The binder, a 90-residue miniprotein, covered an exposed strand and a neighboring helix on an aminopeptidase from Clostridia.

Target: MSDVRLDKLADILVNYSAQVKAGDFVYIECSEAALPWMKAVAREAVKAGGHVEYHLTSADVEETLIKYASEEQLKEERFMKKNVLERADVWISAWGGRNTRTLSNIPGDKLKANVQGASSWRKVPIIEKIRARDSHLRAISCRFF

Starting binder: MYISVEVPIDDNDDYLIIRIYVDENGRIYIEREFDLDAILGMKDPPKMMKELFDLAEEYAEKVKEASEDELEDLAEEFYDEVEEILEKYR

This is the structural model for those sequences.
Amino acid sequence: MSDVRLDKLADILVNYSAQVKAGDFVYIECSEAALPWMKAVAREAVKAGGHVEYHLTSADVEETLIKYASEEQLKEERFMKKNVLERADVWISAWGGRNTRTLSNIPGDKLKANVQGASSWRKVPIIEKIRARDSHLRAISCRFF
Amino acid sequence: MYISVEVPIDDNDDYLIIRIYVDENGRIYIEREFDLDAILGMKDPPKMMKELFDLAEEYAEKVKEASEDELEDLAEEFYDEVEEILEKYR
């Protein structure tokens, strides 16, 4: 499914907002509902010479995992996300409006454990000394309907 | 160490949010959050976004060199400059 507005947005995000350059490692992430957006962004990133990796998220799956996992499972480091963000030069993500599904029915100790397990990738995407072009991750988080 | 600005794009409670974070190893993170339709409603969105990108890069270096007591002033300056760019493209 192609949308002229999505093509315009992808051009803006890739070529002007993130300014993807040949050789950049580009990580693209969104929920399944935004898959048409992800296709457009990925196309532009590849055309710009980026090395694209992508991941689809699911709030439903995440909620299920939190409900059934033990605290120890939730505290475990999220290895995949940490590794990709440590390598990424550009991170482009999109999310929809507020989800009425809430975490209010999940015990507070599980919520705390889940935050702990996510903390490594939020604090450590560090490319310590081998950045060829600049010393920062260009992250873009977009909202769509 | 970080600064964060939330600058109105339009009269519809739409905001451009820009966060600049520098970690203990000196790596810079520039996060931008915005409503996609609000951006498309501006005059010349590609040019506007390029100006905002270049400004954010400039302030990222300032934050990297700043002390903590300078961050509030940097954020106020950044806010004003972002607002000037947005007004230019309304």

The binder's third strand paired with the target strand running from Leu137 to Arg143, while its helices lay against target Leu9, Ile12 and Tyr16. All structures and statements about binding here came from computation, not measurement.

The first mutant, N25Y with F34I, was predicted to leave binding about the same. Binder Phe34 had rested against target Leu13, Ile140 and Cys142; in a shifted pose, isoleucine made only a backbone hydrogen bond to Ala139. New contacts with target Val124 may have compensated, though loop residue Tyr25 found no lasting partner.

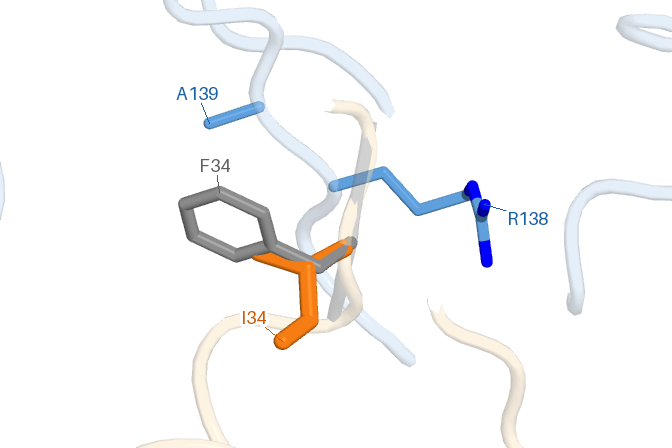
F34I near target Arg138 and Ala139, with the old binder overlaid on the new pose, the old side chain gray, the new orange and target residues blue. Each close-up shows one of several predicted models, with close polar atoms joined by dashes; the text goes by what most predictions agree on, which may be fewer bonds.

G26R with R32L was predicted to weaken binding. Binder Arg26 made no stable contact, and Leu32 kept the strand pairing with target Ser141 but lost hydrogen bonds to Ala139 and Ser17. The binder moved, drawing its Phe34 off target Leu13.

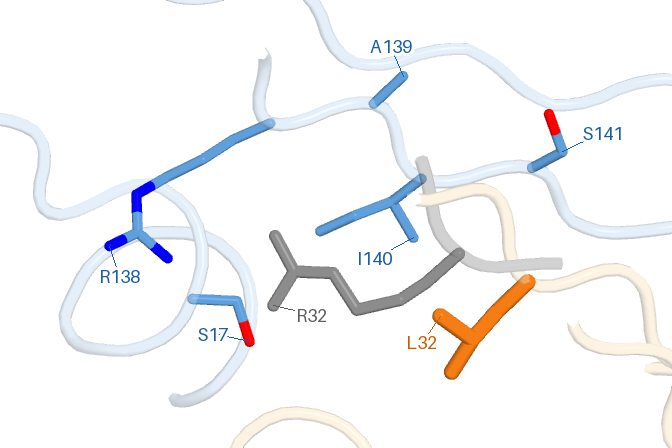
R32L beside target Ser17, Ala139 and Ser141.

A large predicted loss of binding followed I28T with P45V. Binder Ile28 had paired with target Ser135 and Leu137 and leaned on His136, whereas Pro45 only grazed Ile12. The mutant could not be placed reliably, leaving the cause uncertain.

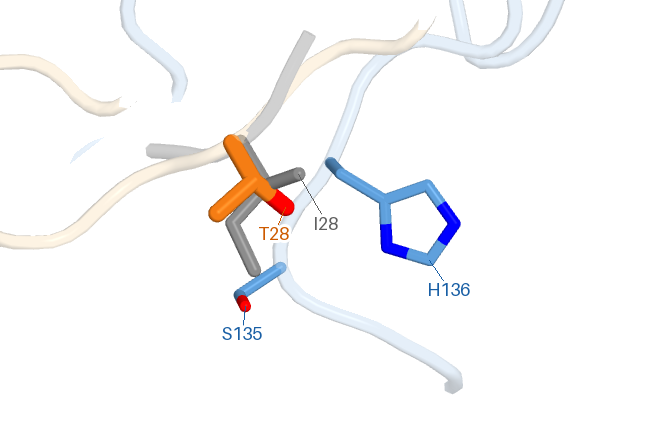
I28T modelled on the earlier pose, near target Ser135 and His136.

P46I with D54A was predicted to weaken binding sharply. In the binder's second helix, Pro46 had nestled against target Ile12 and Tyr16, while Asp54 hardly reached Gln19. Losing proline's compact, rigid ring may have mattered, but no trustworthy pose emerged to show it.

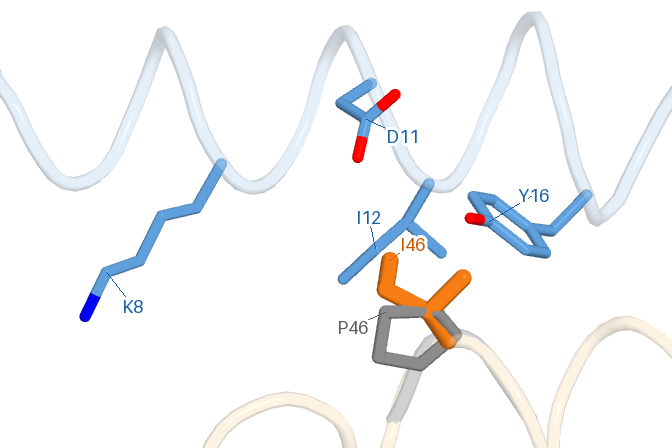
P46I modelled on the earlier pose, near target Ile12 and Tyr16.

For D37S with D54M, the prediction was much weaker binding. Serine removed the salt bridge from the binder's first helix to target Arg5, and Met54 found no consistent partner. The pose changed, and binder Phe34 and Leu36 left target Leu13 and Leu9, respectively. The lost charge pair was a plausible cause, though not isolated.

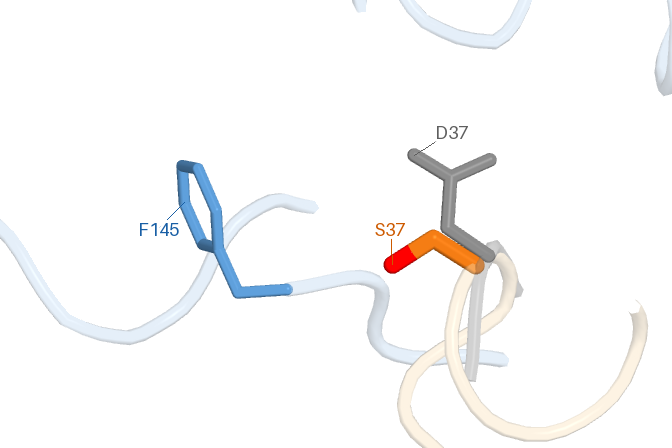
D37S near target Phe145, with the old binder overlaid on the new pose.

L36E with F53Y made little difference to predicted binding. Binder Glu36 still touched target Leu9 and added a hydrogen bond to Trp37. On the binder's second helix, Tyr53 kept phenylalanine's contact with target Gln19 but not with Arg138.

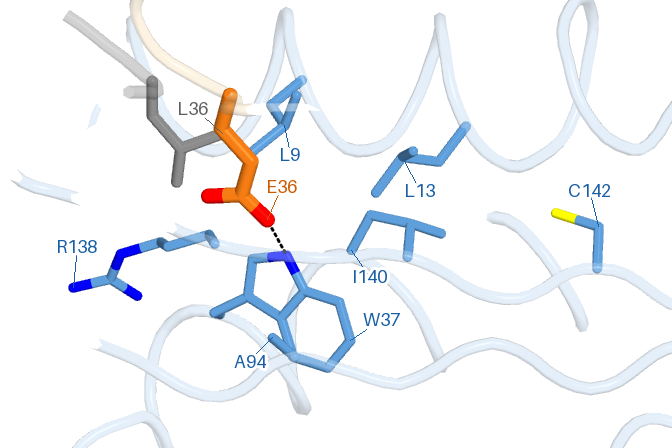
L36E among target Leu9, Leu13 and Trp37.

R27E with K64R was predicted to weaken binding greatly. Binder Arg27 had brushed target Glu86, Ala88, Arg131 and Ser135; glutamate settled against Ser135 in an altered pose. Position 64 had no persistent target contact either way, so suspicion fell on the charge reversal, although the contacts explained little.

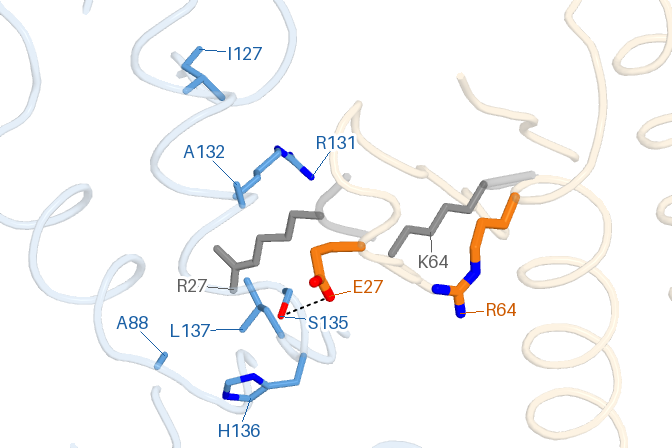
R27E and K64R, with target Ala88, Arg131 and Ser135.

F53H alone was predicted to strengthen binding. Histidine stayed against target Gln19 and traded the Arg138 contact for a hydrogen bond to the Ser17 backbone. Its small, polar ring probably suited a site offering an acceptor that phenylalanine could not use. This mutant became the incumbent.

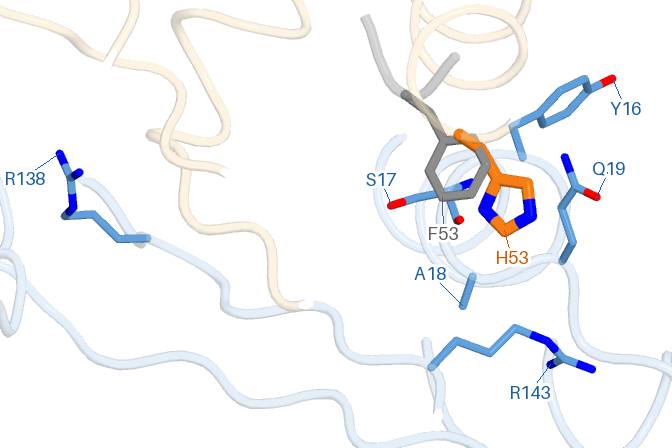
F53H beside target Ser17, Gln19 and Arg138.

Y29H with R32Q strengthened predicted binding and was carried forward. Binder His29 met target Leu137, which tyrosine had not held steadily in the incumbent. Gln32 gave up the Ser17 hydrogen bond but paired with both Ala139 and Ser141. As the pose adjusted, binder Asn25 reached target Val124 and Ile126, and binder Arg27 reached Leu137. Better strand seating was a possible reason, with neither mutation separately creditable.

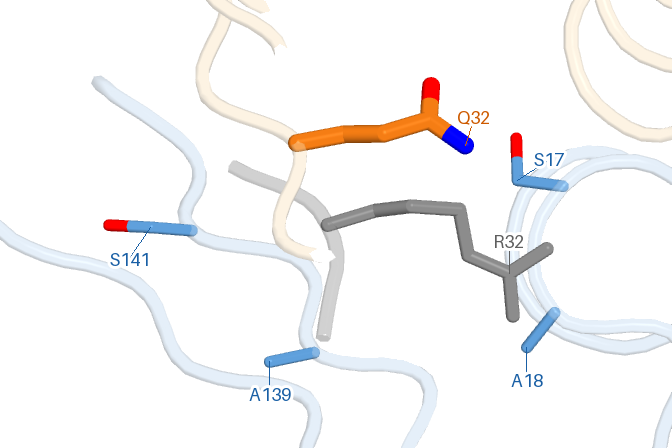
R32Q beside target Ser17, Ala139 and Ser141.

H53Y was predicted to weaken binding. Tyrosine touched target Gln19 and Arg138 but lost the hydrogen bond to Ser17, suggesting that this bond was worth more than a larger ring.

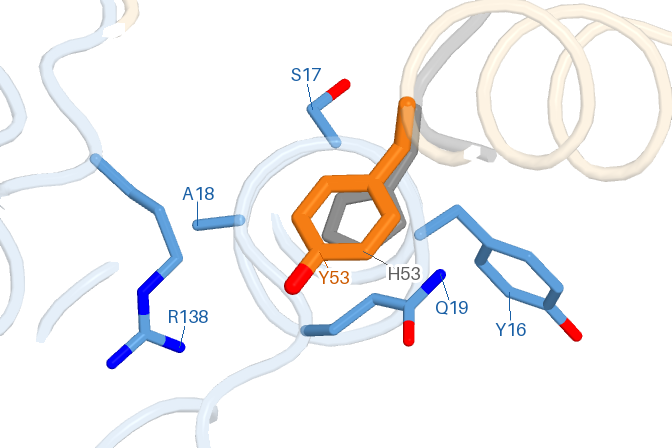
H53Y beside target Ser17, Gln19 and Arg138.

Predicted binding weakened with H29Y and H53R. Binder Tyr29 still touched target Leu137, and Arg53 preserved the Ser17 bond while contacting Gln19 and the like-charged Arg138. Elsewhere, binder Asn25 lost its contacts and Arg27 its hydrogen bond to target Ala88. The Ser17 bond alone was apparently insufficient.

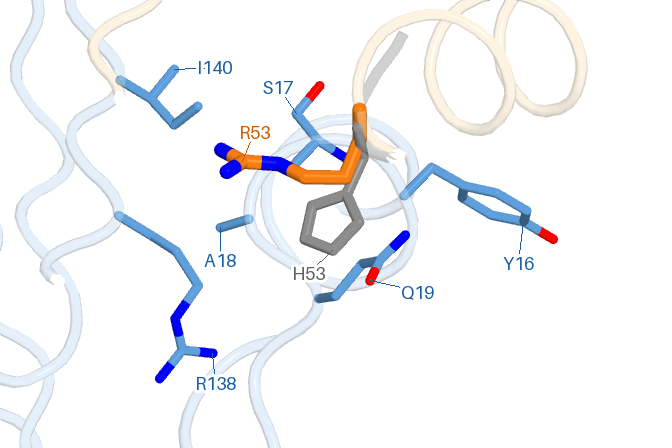
H53R beside target Ser17, Gln19 and Arg138.

R27Q with E57K was predicted to weaken binding severely. In the incumbent, binder Arg27 had bonded to the backbone of target Ala88, formed a salt bridge with Asp89 and lain against Leu137, while binder Glu57 hydrogen-bonded to His136. Both replacements made only glancing contacts, and the displaced binder lost the pairing of its Ile28 with target Leu137. Either mutation could have been responsible.

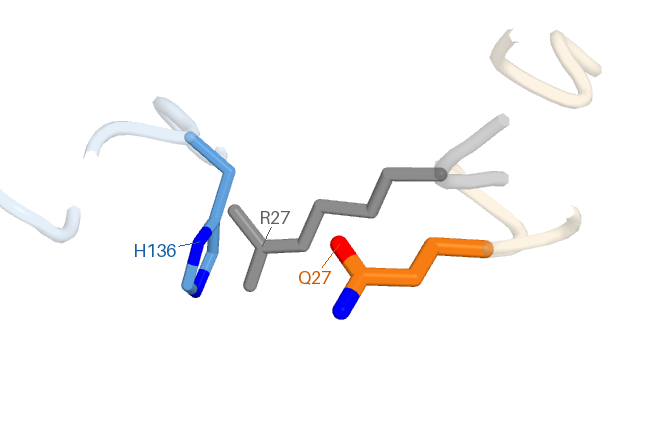
R27Q near target His136, with the old binder overlaid on the new pose.

Y21I with H53T left predicted binding essentially unchanged, so the incumbent stayed. Ile21, on the binder's second strand, lost tyrosine's hydrogen bond to target Arg122. Thr53 kept the Ser17 bond, while binder Asp54 and Glu57 engaged target Gln19 and Arg138, respectively. A small hydrogen-bond donor seemed adequate at position 53.

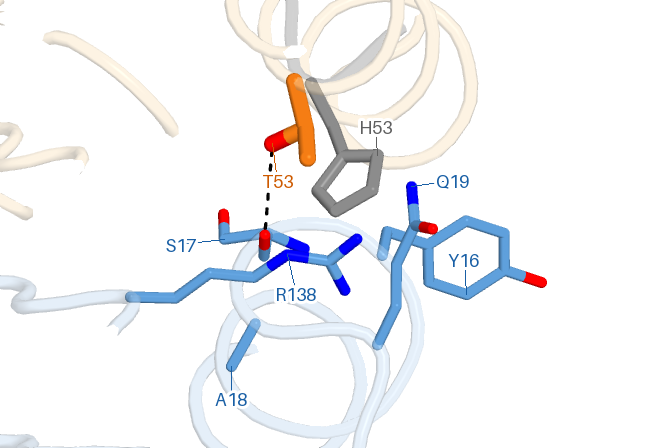
H53T beside target Ser17, Gln19 and Arg138.

E31H alone had no clear effect on predicted binding and was not kept. This binder strand position stayed against target Ala139 but lost its salt bridge with Arg122, which therefore appeared dispensable.

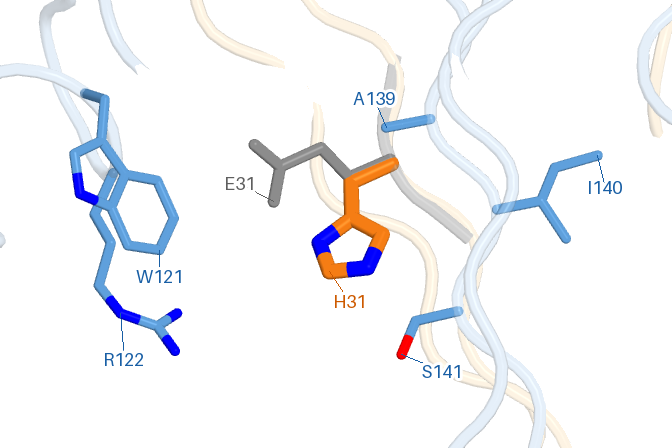
E31H beside target Arg122 and Ala139.

E31H combined with L36A was predicted to strengthen binding, and both mutations entered the incumbent. Binder His31 now touched target Trp91 as well as Ala139, and binder Gln32 gained Ile140. Ala36 retained the Leu9 contact and backbone bond to Arg143 but relinquished Leu13, Cys142 and Phe144. Since E31H alone was neutral, L36A made the difference, at least alongside histidine. Less bulk may have let the strand settle more closely.

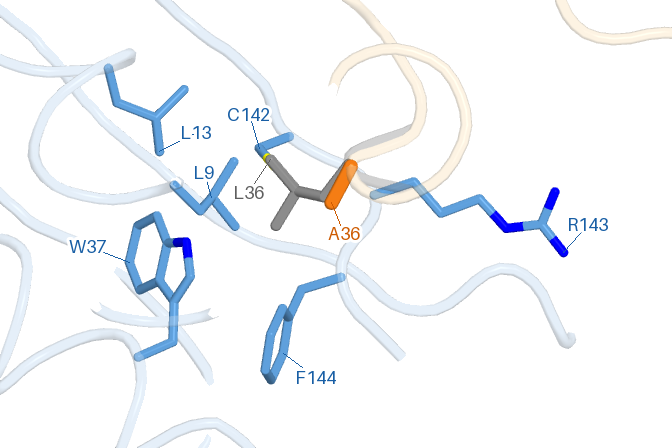
L36A among target Leu9, Leu13, Cys142, Arg143 and Phe144.

E33A with M49D was predicted to weaken binding. Binder Ala33 kept glutamate's contacts with target Trp95 and Ser141. Asp49 gained hydrogen bonds to target Ser17 but lost methionine's contact with Tyr16. Placing a charge against nonpolar Ile12 may have cost more than those bonds returned.

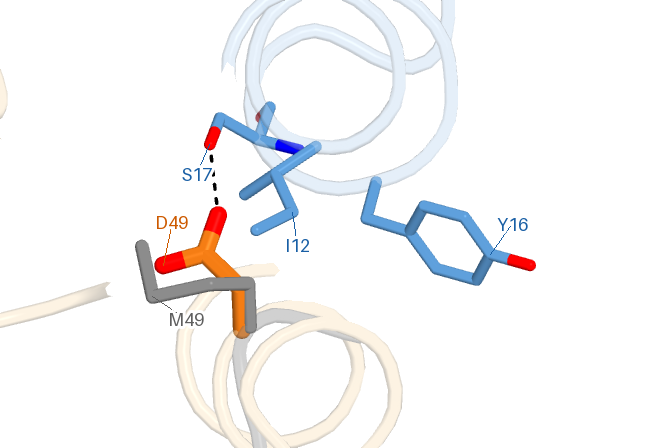
M49D beside target Ile12, Tyr16 and Ser17.

The best design overall carried Y29H, E31H, R32Q, L36A and F53H. It was predicted to bind far more strongly than the start, with a confidently modelled interface.

Final binder: MYISVEVPIDDNDDYLIIRIYVDENGRIHIHQEFDADAILGMKDPPKMMKELHDLAEEYAEKVKEASEDELEDLAEEFYDEVEEILEKYR

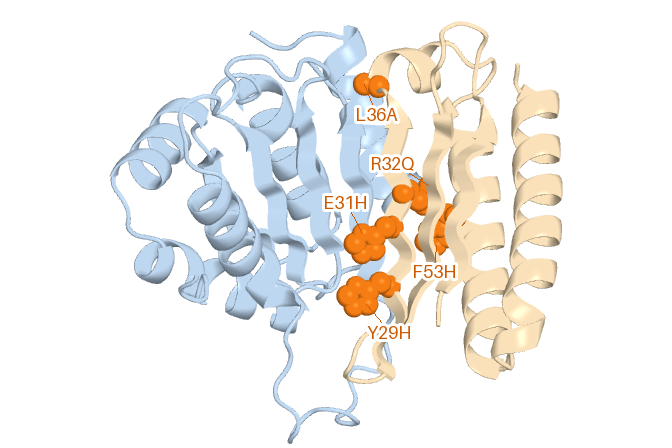
The final complex, with the target pale blue, the binder pale orange and the changed side chains as orange spheres.

The predictions favored a binder strand, residues 28 to 36, whose backbone paired with target Leu137, Ala139, Ser141 and Arg143. Along it, they favored histidines at 29 and 31, glutamine at 32 and a small residue at 36. Nonpolar binder residues Phe34, Leu40, Pro45, Pro46 and Met49 covered target Leu9, Leu13, Ile12 and Tyr16, although Phe34 appeared replaceable. The clearest single preference was at binder position 53, for a compact donor to the target's Ser17 backbone rather than phenylalanine or tyrosine.

Around the edges, the favored binder kept Arg27 near target Ala88, with acidic Asp35, Asp37 and Glu57 facing target Arg143, Arg5 and His136, respectively. On the less certain evidence of paired mutations, the predictions argued against removing the binder's charges at 27, 37 or 57, disturbing Ile28 or the prolines at 45 and 46, replacing Asp54, or putting an acid at 49.